Engineer: The target is Snaclec 3 from Sistrurus catenatus edwardsii: DCPSGWSSYEGHCYKPFNEPKNWDDAERFCLEQAKGGHLVSIESSEEADFVAQLVANNVRRGISYIWIGLRVQGEEKQCSTKWSDGSSVNYENWIEALSKTCLGLEQDTNHKWVNIYCGEINPFVCKA

The starting antibody Fv is: VH: QVQLVQSGAEVKKPGASVKVSCKASGYTFTDDYIHWVRQAPGQGLEWMGYINPDNGKTKYHQNFKDRVTMTRDTSISTAYMELSRLRSDDTAVYYCARQDYYSDNYPLFDYWGQGTTVTVSS VL: DIVMSQSPSSLSASVGDRVTITCKSSQSDDDDIEDYILVAWYQQKPGKSPKLLIYWNDKRASGVPDRFSGSGSGTDFTLTISSLQPEDFATYYCQQLLGTATFGQGTKLEIK

Where do they meet?

Analyst: Mainly at target loops around Asn18–Pro20, Val59–Ser64 and Gly119–Asn122, which face CDR-H3 and the light-chain CDRs. H: and L: mark the binder's heavy and light chains, each numbered sequentially; unprefixed residues are the target's. All structures and binding effects here, however plausible, are computed rather than measured.

Engineer: What happens with H:Y102R and H:N105H in CDR-H3?

Analyst: H:Tyr102 rests on Tyr117, while H:Asn105 touches Ile63 and hydrogen-bonds to Asn122 and the Ser64 and Tyr65 backbone. The pair is predicted to weaken binding. No reliable pose emerges, though histidine may fit those hydrogen bonds poorly.

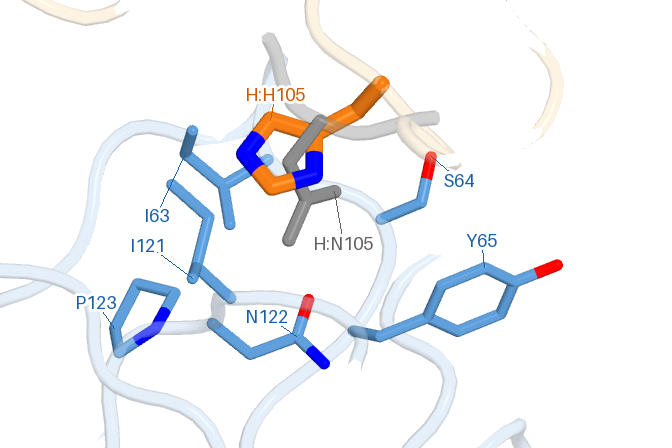
H:N105H is overlaid on the earlier pose near Ser64 and Asn122, with the old side chain gray, the new orange and target residues blue. These views use one predicted model apiece and draw its polar contacts as dashes; the description keeps to bonds found in a majority of the models.

Engineer: And H:Y106I with L:G99N?

Analyst: H:Tyr106 lies against Pro20, Ile63 and Ile121; L:Gly99, in CDR-L3, grazes Gly62. This variant is predicted to bind far more weakly. Its placement is uncertain, but isoleucine may cover that hydrophobic patch less well than a ring.

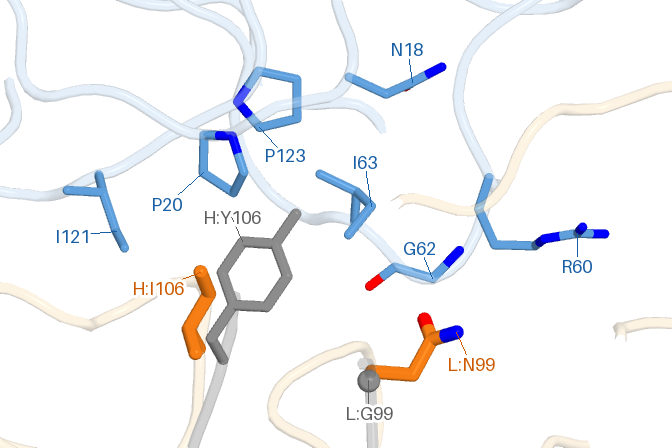
H:Y106I and L:G99N appear with Pro20, Gly62, Ile63 and Ile121.

Engineer: What about H:Y101E with L:G99L?

Analyst: H:Tyr101 skims Ala97, Tyr117 and Glu120, as L:Gly99 does Gly62. These swaps are expected to help, making this the current lead. L:Leu99 settles against Gly62 and Ile63, while H:Glu101 hardly reaches Glu120. Added nonpolar contact probably outweighs losing H:Asn105's bond to Tyr65 and L:Asp35's packing against Arg60, though neither swap is isolated.

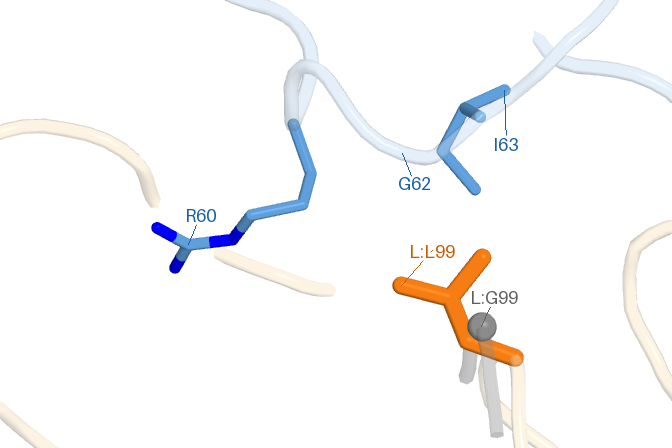
L:G99L is shown beside Arg60, Gly62 and Ile63.

Engineer: On that lead, how do H:Y106F and L:E34R fare?

Analyst: H:Tyr106 contacts Pro20 and Ile121, and the backbone of L:Glu34, in CDR-L1, hydrogen-bonds to Asn18. The combination is expected to hurt. Phenylalanine keeps both contacts and adds Ile63, but the pose shifts and L:Arg34 finds no steady partner. L:Asp31 loses its Arg60 salt bridge and L:Ile33 leaves Asn58 and Val59, suggesting a loosened CDR-L1.

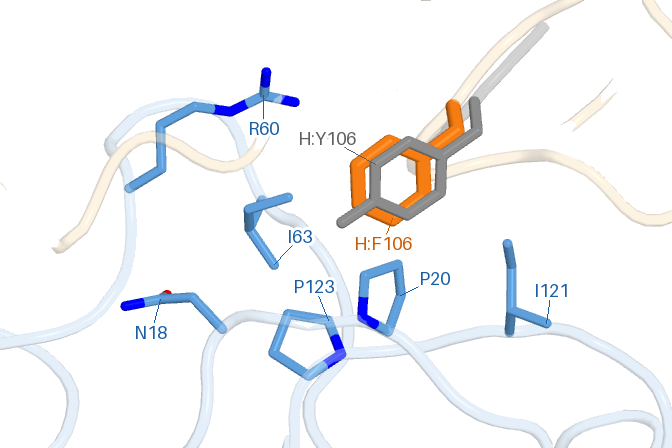
H:Y106F is shown among Pro20, Ile63 and Ile121.

Engineer: What does H:N105D do alone?

Analyst: H:Asn105 touches Ile63 and hydrogen-bonds to Asn122 and the Ser64 backbone. The swap is predicted to be severely damaging, with no dependable pose. Another negative charge beside H:Asp104, itself near Glu120, may be too much.

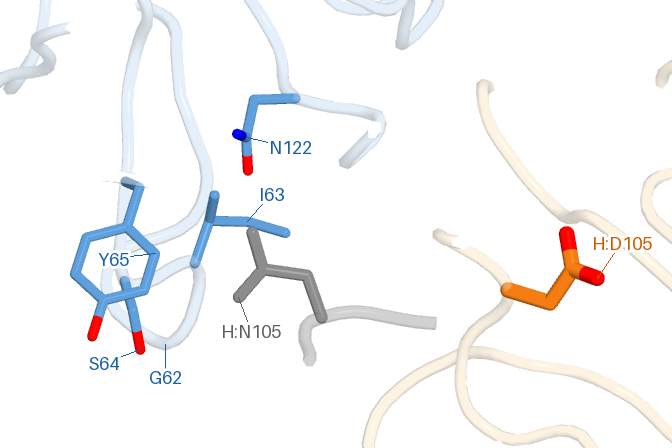
H:N105D is overlaid on the earlier pose near Ile63, Ser64 and Asn122.

Engineer: And H:E101T with H:Y106G?

Analyst: H:Glu101 brushes Glu120, while H:Tyr106 covers Pro20 and Ile121. Binding is predicted to weaken greatly. The geometry is unresolved, but glycine would leave the ring's space empty.

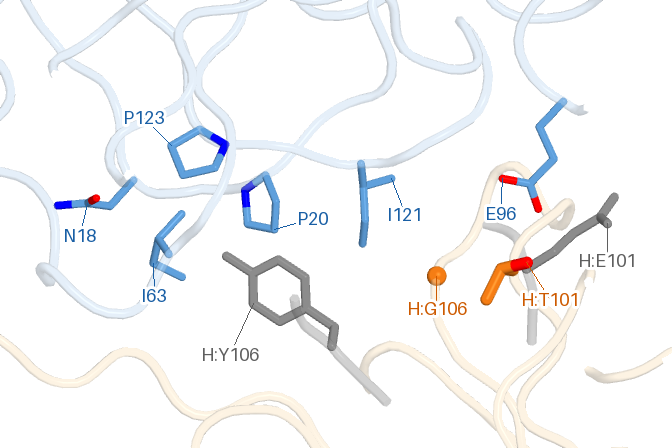
H:E101T and H:Y106G are overlaid on the earlier pose near Pro20, Glu96 and Ile121.

Engineer: How about H:T28I and L:I33F?

Analyst: H:Thr28, in CDR-H1, has no lasting target contact; L:Ile33 lies along Asn58, Val59 and Arg60. Both swaps together are predicted to be tolerated without gain, so neither is kept. H:Ile28 stays unengaged and L:Phe33 meets the same three residues, suggesting room for a ring.

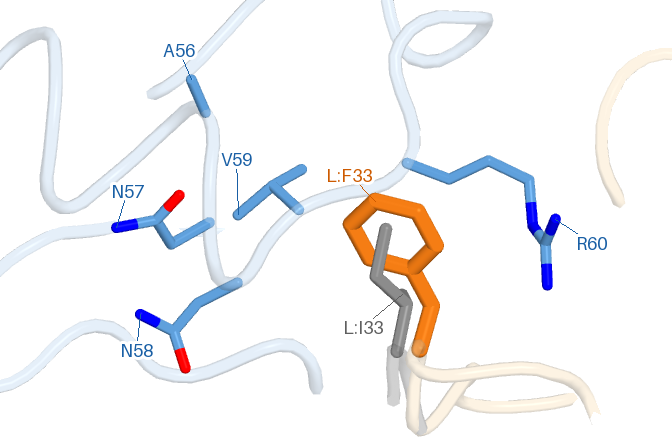
L:I33F appears beside Asn58, Val59 and Arg60.

Engineer: What of H:N105G with L:Y36R?

Analyst: H:Asn105 bonds to Ser64 and Asn122, and L:Tyr36 spans Asn18, Glu19 and Pro20. This variant is expected to hurt badly. It cannot be placed reliably; removing both a hydrogen-bonding amide and a broad ring plausibly undermines two patches at once.

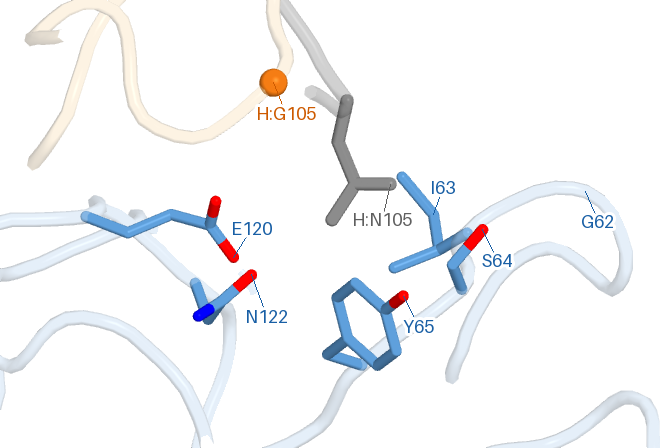
H:N105G is overlaid on the earlier pose near Ser64 and Asn122.

Engineer: And H:E101N with L:Y36L?

Analyst: H:Glu101 only grazes Glu120, whereas L:Tyr36 covers Asn18 through Pro20. Much weaker binding is predicted. Without a trustworthy pose, I can only infer that leucine substitutes poorly for the flat ring.

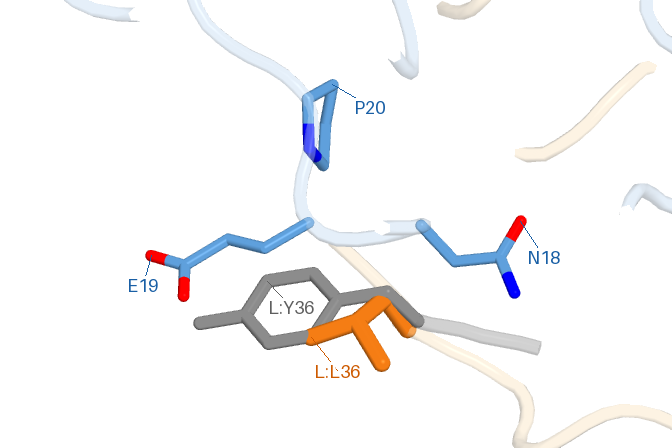
L:Y36L is shown with Asn18, Glu19 and Pro20.

Engineer: What follows from L:I33Y and L:D35Y?

Analyst: L:Ile33 contacts Asn58 through Arg60, and L:Asp35 forms a salt bridge with Arg60. The pair is predicted to be highly damaging. L:Tyr33 retains its contacts and adds Asn57, but L:Tyr35 holds nothing steadily. Since phenylalanine is tolerated at L:33, the lost salt bridge is the likelier cause.

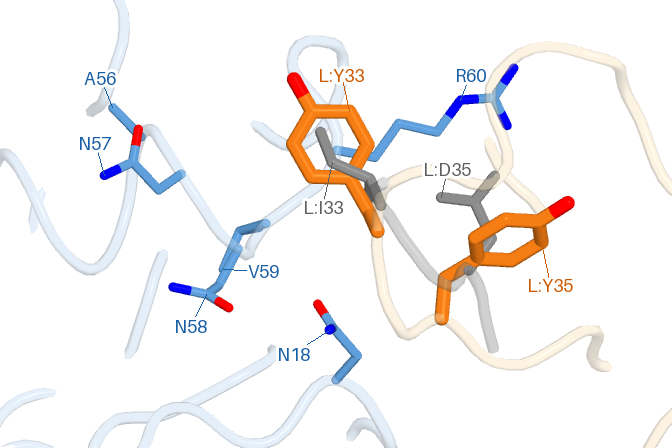
L:I33Y and L:D35Y appear with Asn57, Asn58, Val59 and Arg60.

Engineer: How does H:D104H with L:Y36R compare?

Analyst: H:Asp104 presses against the like-charged Glu120; L:Tyr36 covers Asn18 through Pro20. The variant is predicted to bind more weakly. H:His104 touches Tyr65 and hydrogen-bonds to Glu120, and L:Arg36 forms a salt bridge with Glu19. However, the arginine misses Asn18 and Pro20, and L:Ile33 loses its packing, which probably costs more than the new bonds repay.

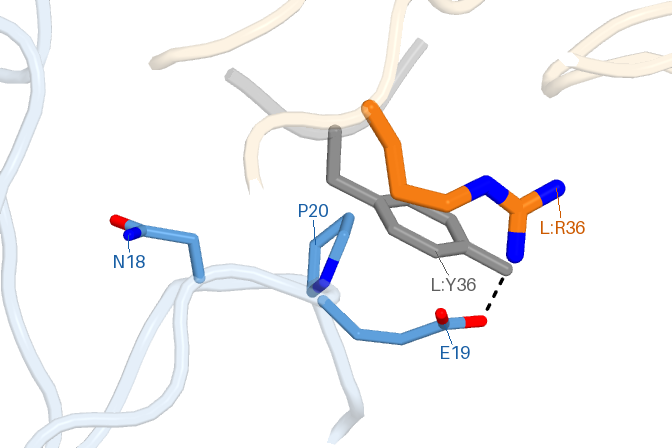
L:Y36R is shown with Asn18, Glu19 and Pro20.

Engineer: And H:Y106V with L:Y36D?

Analyst: Both tyrosines touch Pro20, with H:Tyr106 also on Ile121 and L:Tyr36 on Asn18 and Glu19. Replacing them is predicted to weaken binding sharply. No convincing pose results; lost ring surface and an acid near Glu19 could both contribute.

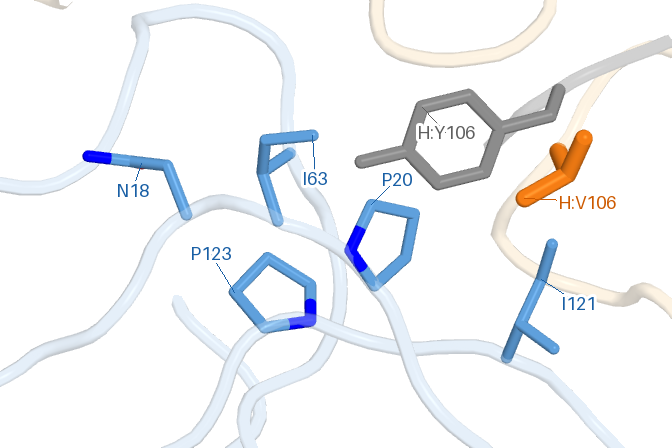
H:Y106V appears among Pro20, Ile63 and Ile121.

Engineer: What about H:Y106F with L:Y36W?

Analyst: These replace the same tyrosines around Pro20, and are expected to hurt. H:Phe106 keeps Pro20 and Ile121, and L:Leu99 gains Arg60, but L:Trp36 loses Asn18. That loss or the missing hydroxyls may be responsible.

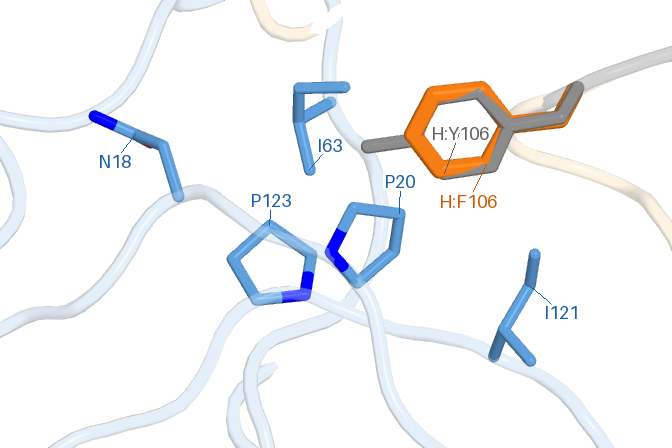
H:Y106F is shown with Asn18, Pro20 and Ile121.

Engineer: What does H:D104P do?

Analyst: H:Asp104 sits against Glu120, acid beside acid. The swap is predicted to strengthen binding and joins the current lead. Proline keeps the Glu120 contact, probably relieving repulsion and perhaps stiffening the loop.

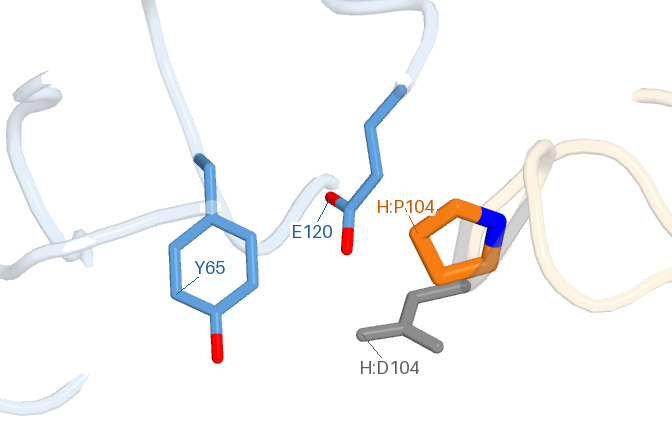
H:D104P appears beside Tyr65 and Glu120.

Engineer: From there, how do H:N105D and H:P107F fare?

Analyst: H:Asn105 now rests on Ile63 and Ser64, hydrogen-bonding to the latter's backbone and side chain; H:Pro107 has no stable target contact. The pair is predicted to be advantageous and is carried forward. H:Asp105 keeps those interactions, H:Phe107 gains none, and H:Tyr106 loses contact with Ile63 and Ile121, so contacts do not explain the gain. Aspartate may be acceptable now because H:Asp104 is gone.

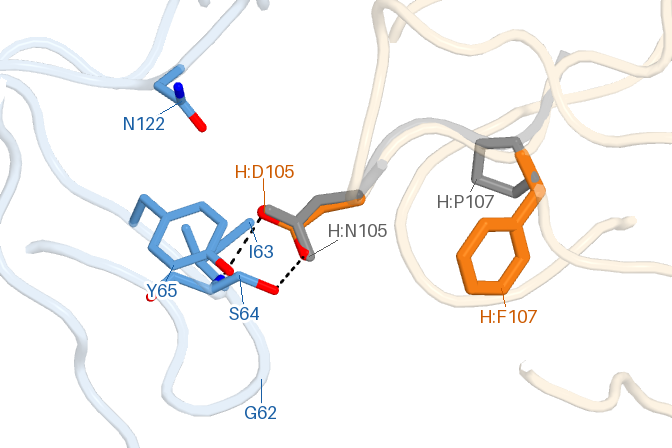
H:N105D and H:P107F are shown with Ile63, Ser64 and Tyr65.

Engineer: And the reversal, H:D105N?

Analyst: H:Asp105 touches Ile63 and Ser64 and hydrogen-bonds to Ser64. Predicted binding is essentially unchanged, so the current lead stays. Asparagine preserves the hydrogen bonds. This points to H:P107F as the source of the preceding gain, perhaps through loop shape.

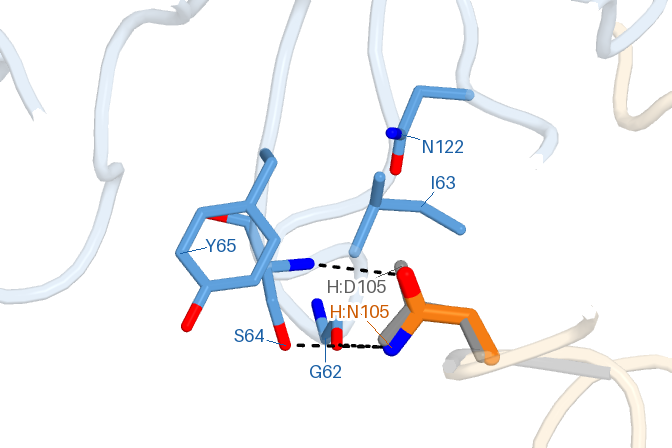
H:D105N appears beside Ile63, Ser64 and Asn122.

Engineer: Which design is best overall?

Analyst: The one carrying H:Y101E, H:D104P, H:N105D, H:P107F and L:G99L. It has a confidently modelled interface and is predicted to bind far more tightly than the start: VH: QVQLVQSGAEVKKPGASVKVSCKASGYTFTDDYIHWVRQAPGQGLEWMGYINPDNGKTKYHQNFKDRVTMTRDTSISTAYMELSRLRSDDTAVYYCARQDEYSPDYFLFDYWGQGTTVTVSS VL: DIVMSQSPSSLSASVGDRVTITCKSSQSDDDDIEDYILVAWYQQKPGKSPKLLIYWNDKRASGVPDRFSGSGSGTDFTLTISSLQPEDFATYYCQQLLLTATFGQGTKLEIK

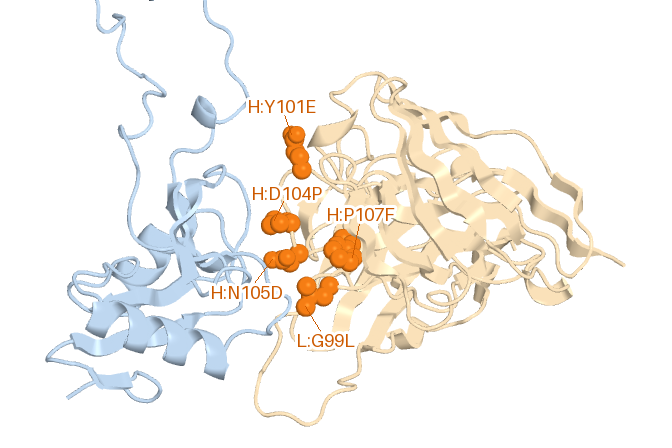
The whole final complex shows the target in pale blue, the binder in pale orange and side chains changed from the start as orange spheres.

Engineer: What does this target want from a binder?

Analyst: The predictions favor tyrosines at H:106 and L:36 around Pro20, although those positions only change alongside other swaps. Around Arg60, they favor salt bridges from L:Asp31 and L:Asp35, isoleucine or phenylalanine at L:33, and leucine at L:99, reaching Gly62. In CDR-H3, they favor proline at H:104 against Glu120, phenylalanine at H:107, and asparagine or aspartate at H:105 to hydrogen-bond with Ser64. They argue against adjacent acids at H:104 and H:105, replacing either tyrosine, and giving up CDR-L1's hold on Arg60.